Biochemist: Which surface of the target does this minibinder cover? The target is a proteinase inhibitor I42 chagasin domain-containing protein from Luteipulveratus.

Target: MHHVMESPRPGQQIDLSVEDSLEIRLSHPSGTGYRWSADRVPSCVVLRRADAELGPTKSPVRTPGQARTSVIELMATEPGDGELRLALGRPWESEPAEVVDLMLTVR

Starting binder: SVPEEELMAIKANLEDMVEEINLYVAAGDSRMARYHYRDLEQAVEVLIKQLSRSQRRFLVREQRKLTDNPEILAALDRMN

The predicted pose of the binder on its target:
């Protein structure tokens, strides 16, 4: 089953079955170099994709400061529990600007 | 130096910064453009410390494809 989650809240519980996929969509302002990434991924899932934008929602005309959508896709590979940490940051900086911790359960 | 996957992430994020500066310049918002030029310069200063010379040259080549803006190019050329 393919799950889609928009703007998850800190501490939110996510329940998956093995072989499910999860697409997480998060918003950030463009032009700052910040992007959402999966900073910690529990062993019960694997990171399949981390993109800055959804393909079908891309605009051919862009304005400065426009909000953009990051897409993080995971696949549940085995039963387990763990914390998924999403971080808004720049790859060259050690401290993220924002962190969202989610609780994953795969059965 | 950094792994290839991290280098490609850095490349993508720098492209976003360069493109955003271009958008502010095109909109005539010189205050925000100036803010983002400084932000780019600061990012370059950090990257010089983390990347090999070949990685820096790669990034500069890729970013020059996006812009003719002399302030952007001057900031990027610090990595050469």
């Amino acid at each position: 089953m393919h799950h889609v989650m928009e703007s998850p809240r800190p501490g939110q519980q996510i329940d998956l079955s093995v072989e499910d996929s999860l697409e997480i969509r998060l918003s950030h302002p463009s032009g700052t170099g910040y992007r959402w990434s999966a900073d910690r991924v529990p062993s019960c899932v694997v990171l399949r994709r981390a993109d800055a934008e959804l393909g079908p929602t891309k605009s051919p005309v862009r304005t400065p400061g426009q909000a953009r959508t990051s897409v993080i896709e995971l696949m549940a590979t085995e039963p387990g529990d763990g914390e998924l940490r999403l971080a808004l940051g720049r790859p060259w900086e050690s401290e993220p600007a924002e962190v969202v911790d989610l609780m994953l359960t795969v059965r | 130096s950094v792994p290839e996957e991290e280098l490609m992430a850095i490349k993508a994020n720098l492209e976003d910064m360069v493109e955003e500066i271009n958008l502010y310049v095109a909109a005539g918002d010189s205050r925000m453009a100036r803010y983002h030029y400084r932000d780019l310069e600061q990012a370059v200063e950090v990257l010089i410390k983390q990347l090999s010379r070949s990685q820096r040259r790669f990034l500069v080549r890729e970013q020059r494809k996006l812009t003719d803006n002399p302030e952007i190019l001057a900031a990027l050329d610090r990595m050469n």

Structural biologist: Mostly loops. The binder's first helix runs past target Pro91, Trp92, Gly31 to Gly33, and Pro64, while its second also meets Trp92. Acidic binder residues pair with target Arg35, Arg62 and Arg90. All structures and binding changes here are computed, not measured.

Biochemist: In the first round, are E19W and D39E likely to harm binding?

Structural biologist: No, they are predicted to be neutral, so the start remains the parent sequence. Binder Trp19 trades a salt bridge with target Arg62 for packing against it, and binder Glu39 preserves the bridge to target Arg90.

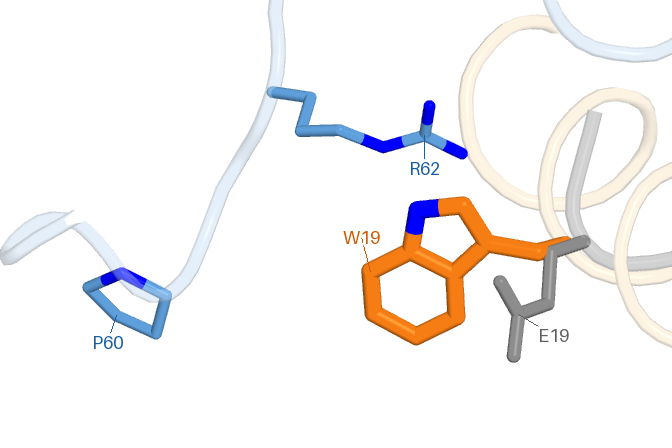
E19W beside target Pro60 and Arg62, with the old side chain gray, the new one orange and target residues blue. These views use one predicted model apiece and draw its polar contacts as dashes; only those that persist from model to model count as bonds in the text.

Biochemist: Does the variant with D16N, L23M and A27T hold on as well as before?

Structural biologist: No, its predicted hold is weaker, and it is dropped. Binder Asn16 lacks the charge that pairs Asp16 with target Arg35, and binder positions 23 and 27 both lie near target Pro64. The variant cannot be placed reliably, so the lost charge is only a possible cause.

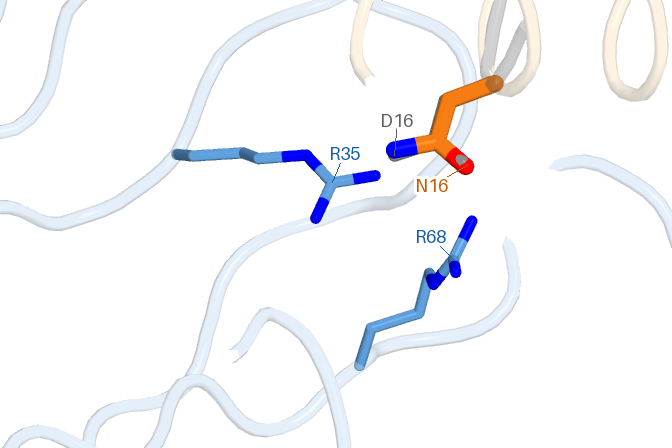
D16N near target Arg35 and Arg68, with the variant laid onto the parent's pose.

Biochemist: Tell me what D16E does to affinity.

Structural biologist: It raises predicted affinity and enters the parent sequence. Binder Glu16 keeps the salt bridge to target Arg35, adds one to Arg68, and hydrogen-bonds to the backbone of Gly31 and Gly33. The extra methylene probably brings those partners within the carboxylate's reach.

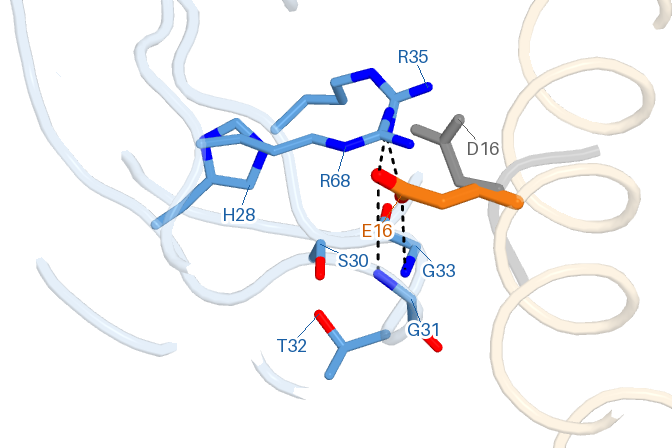
D16E among target Gly31, Gly33, Arg35 and Arg68.

Biochemist: Do E20D and L23F reduce the binder's hold?

Structural biologist: Yes, the predicted hold drops sharply. In the parent, which stays, Glu20 hydrogen-bonds to target Ser30 and the Gly65 backbone, while binder Leu23 rests against target Arg62 and Pro64. A shorter acid may not reach, or the ring may crowd the loop, but there is no dependable pose to tell.

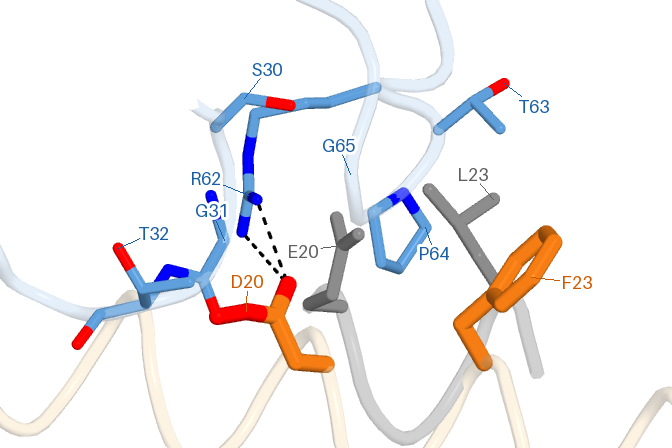
E20D and L23F beside target Ser30, Arg62, Pro64 and Gly65.

Biochemist: Is E16H likely to be harmful?

Structural biologist: Yes, it is predicted to be very harmful, so binder Glu16 stays. The variant's placement is uncertain, but a mostly neutral ring presumably cannot replace the salt bridges to target Arg35 and Arg68.

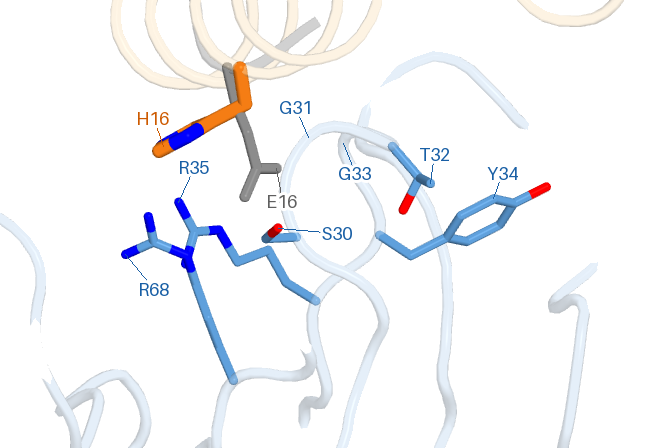
E16H near target Gly31, Arg35 and Arg68.

Biochemist: Does the E19D variant still hold on as well?

Structural biologist: Yes, about as well in the prediction, and the parent sequence is unchanged. Either acid forms a salt bridge with target Arg62, whose flexible side chain may absorb the difference in length.

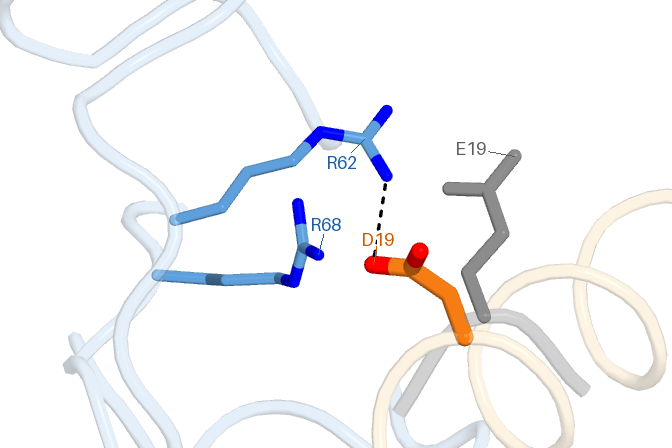
E19D beside target Arg62 and Arg68.

Biochemist: What does E16Q do to affinity?

Structural biologist: It greatly lowers predicted affinity and is rejected. No reliable pose emerges. Glutamine has nearly glutamate's shape and can still hydrogen-bond, which suggests that the charge itself matters beside the target's arginines.

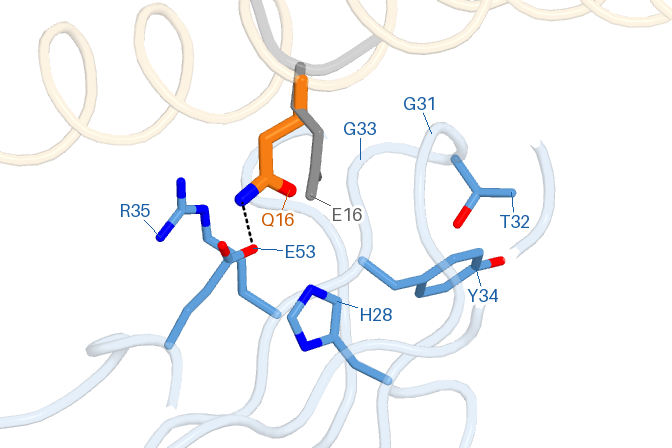
E16Q near target His28, Arg35 and Glu53.

Biochemist: Do N13Y and E20S loosen the hold?

Structural biologist: Yes, the modelled hold is far weaker, and neither is kept. Binder Asn13 sits against target Gly33, Pro91 and Trp92, where tyrosine may be too large. Binder Ser20 may fall short of the target's Ser30 and Gly65. With paired substitutions and an uncertain pose, the blame cannot be assigned.

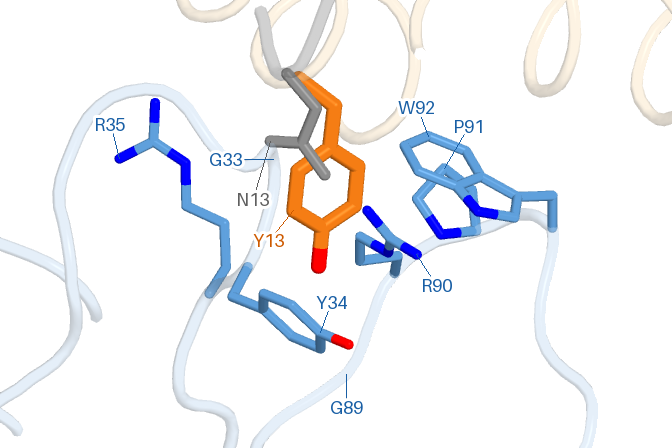
N13Y among target Gly33, Arg35, Pro91 and Trp92.

Biochemist: Is A43W likely to hurt binding?

Structural biologist: No, it is predicted to help, and joins the parent sequence. On the binder's second helix, alanine touches only target Trp92, whereas tryptophan also reaches Pro91. That broader nonpolar contact may outweigh binder Ile10 losing touch with both. Binder Glu16 also gains a hydrogen bond to target His28.

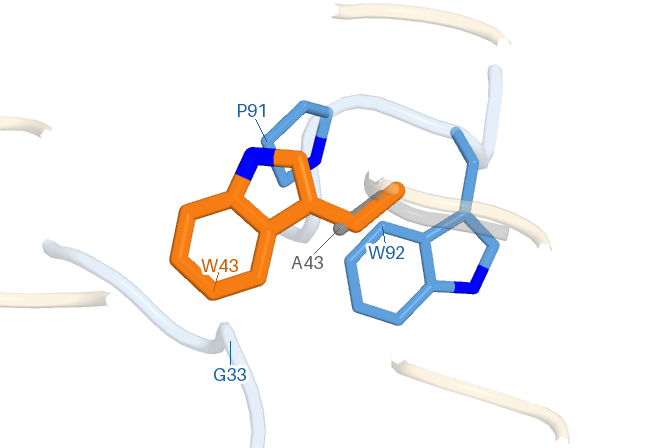
A43W beside target Gly33, Pro91 and Trp92, with the old binder laid onto the new pose.

Biochemist: With A12V and N13A, does the binder hold on as well as before?

Structural biologist: Yes, and it is predicted to hold even better, so both carry forward. Binder Val12 lies against target Arg35, where alanine has no steady contact. Binder position 13 gives up its hydrogen bond to Arg35 and meets target Trp92 instead. The pose shifts too, costing binder Glu16 its bridge to target Arg68, so the gain may reflect the overall fit.

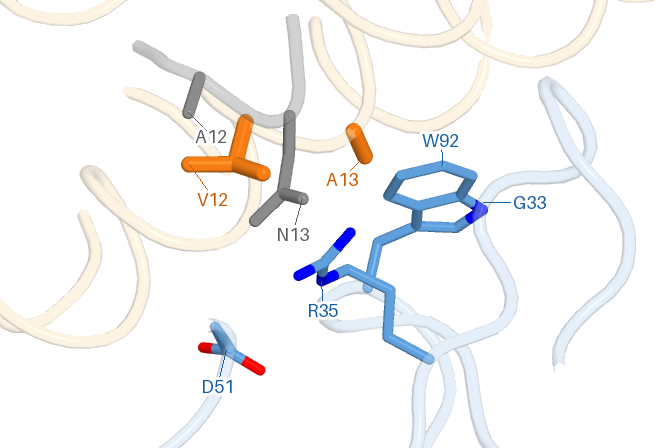
N13A and A12V near target Gly33, Arg35 and Trp92.

Biochemist: Tell me what E6K, A9R and A13N do to affinity.

Structural biologist: Together they lower predicted affinity steeply, and the parent stands. Binder position 9 leaves target Pro91 for a salt bridge with Asp51, binder Asn13 returns to target Arg35, and binder Lys6 finds no steady partner. As the pose moves, binder Ile10 also loses Pro91. The new polar contacts apparently do not repay the lost packing.

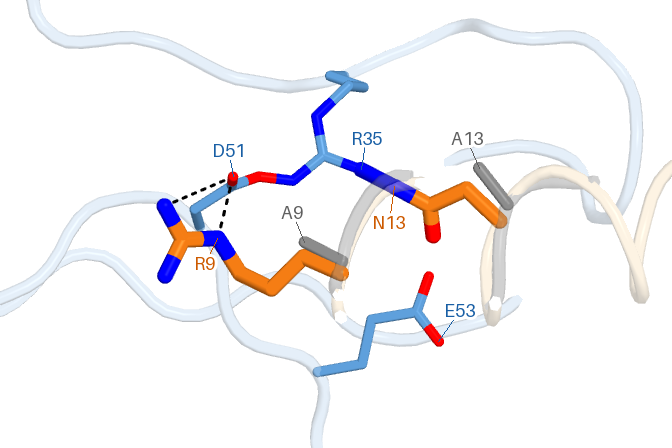
A13N and A9R near target Arg35, Asp51 and Glu53, with the old binder laid onto the new pose.

Biochemist: Do E6K, D39L and W43A reduce the hold?

Structural biologist: No, the predicted hold becomes firmer, and this is the new parent sequence. Binder Lys6 hydrogen-bonds to the backbone of target Pro91. Binder Asp39, by now without a steady partner, becomes a leucine against target Thr32. Binder Ala43 gives up the tryptophan's contacts with target Gly31 to Gly33 but keeps Trp92, which binder Ile10 and Leu14 now touch as well. Removing the large ring may let its neighbours close in, though no substitution can be credited alone.

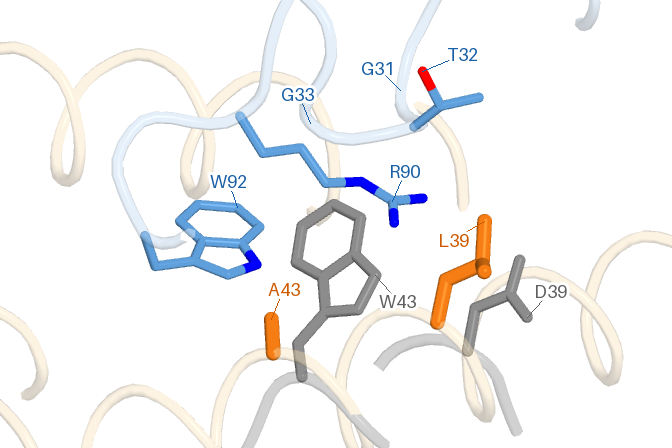
W43A and D39L beside target Thr32, Arg90 and Trp92.

Biochemist: Are E16D, A27M and L39D likely to be harmful?

Structural biologist: Yes, the predicted harm is large, and none is kept. Binder Asp16 retains target Arg68 but loses Arg35 and His28. Binder Asp39 exchanges packing on target Thr32 for a bridge to Arg90, and binder Met27 leans on target Pro64. The added contacts seem not to cover the losses.

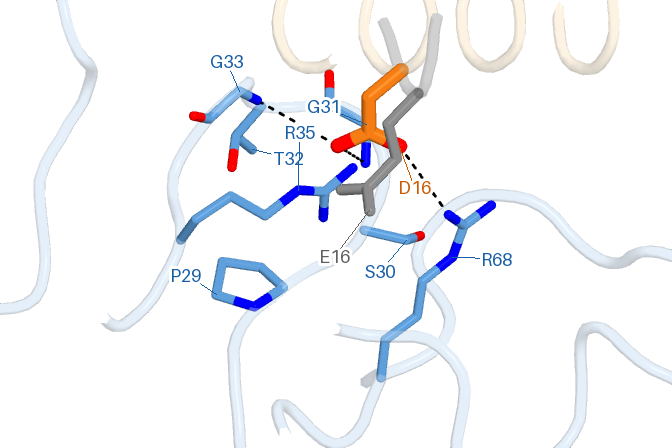
E16D near target Gly31, Gly33, Arg35 and Arg68.

Biochemist: Does a variant with E16D and Q42E hold on as well as the parent?

Structural biologist: No, it is expected to hold less well and is set aside. Binder position 42 makes no steady target contact either way, so suspicion falls on binder Asp16, which again misses target Arg35 and His28.

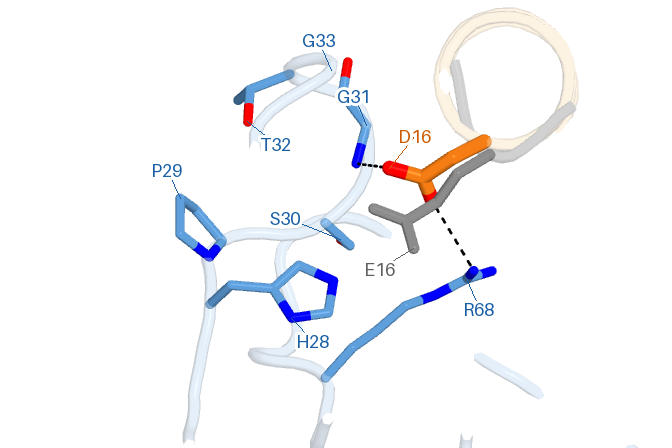
E16D beside target His28, Gly31 and Arg68.

Biochemist: What does V46M do to affinity?

Structural biologist: It leaves predicted affinity about the same, so valine stays. Both side chains lie against target Trp92 from the binder's second helix, and the longer one finds no new partner.

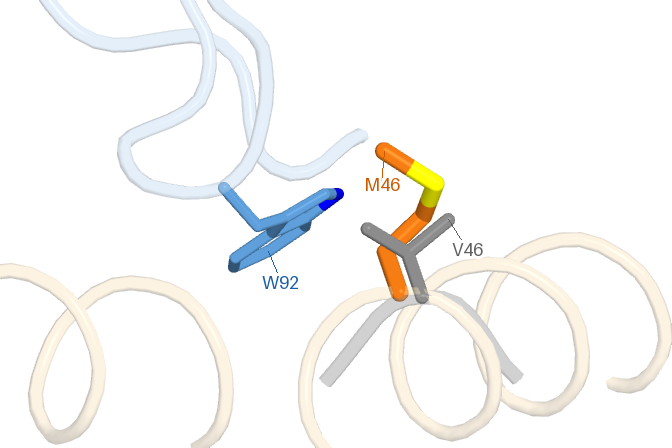
V46M beside target Trp92.

Biochemist: Does E16S weaken the hold?

Structural biologist: Yes, the computed hold is reduced, and glutamate remains. Binder Ser16 hydrogen-bonds to the backbone of target Gly31, but loses His28 and the salt bridges that the current parent makes with Arg35 and Arg68. It probably lacks both the reach and the charge.

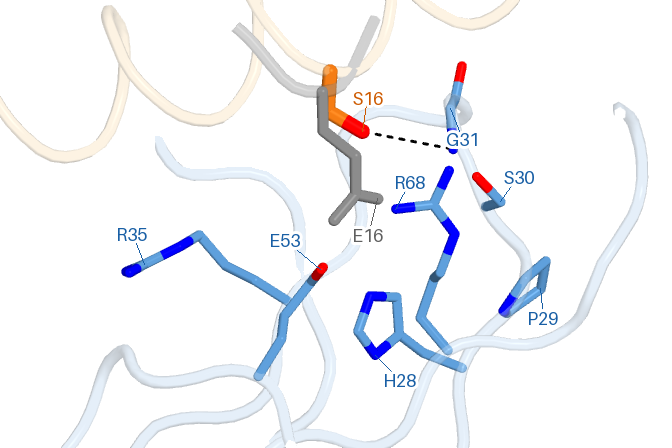
E16S among target His28, Gly31, Arg35 and Arg68.

Biochemist: Which design ranks best overall?

Structural biologist: The parent sequence from round twelve, which differs from the start by E6K, A12V, N13A, D16E and D39L. It is predicted to bind far better, and its interface is modelled with confidence.

Final binder: SVPEEKLMAIKVALEEMVEEINLYVAAGDSRMARYHYRLLEQAVEVLIKQLSRSQRRFLVREQRKLTDNPEILAALDRMN

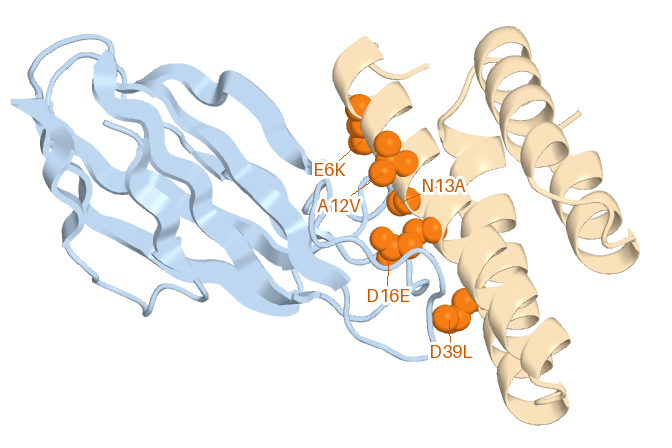
The final complex, with the target pale blue, the binder pale orange and side chains that differ from the start as orange spheres.

Biochemist: So what does this target want from a binder?

Structural biologist: Most clearly, the predictions favor glutamate at binder position 16, with the length and charge to engage target His28, Arg35 and Arg68. Shorter or uncharged residues there fare worse. They also favor keeping binder Glu20 for hydrogen bonds to target Ser30 and Gly65, and binder Leu23 against target Arg62 and Pro64, although neither is varied alone.

Around target Pro91 and Trp92, they favor a nonpolar patch of binder Ala9, Ile10, Ala13, Leu14, Val46 and Leu47, edged by backbone hydrogen bonds from binder Lys6 and Gln50. Binder Val12 and Leu39 add packing on target Arg35 and Thr32, respectively. Binder position 43 takes tryptophan or alanine, apparently depending on its neighbours, while 19 and 46 tolerate the changes tried. Bulk at binder position 13 and arginine at 9 look best avoided, though that evidence comes from combined substitutions.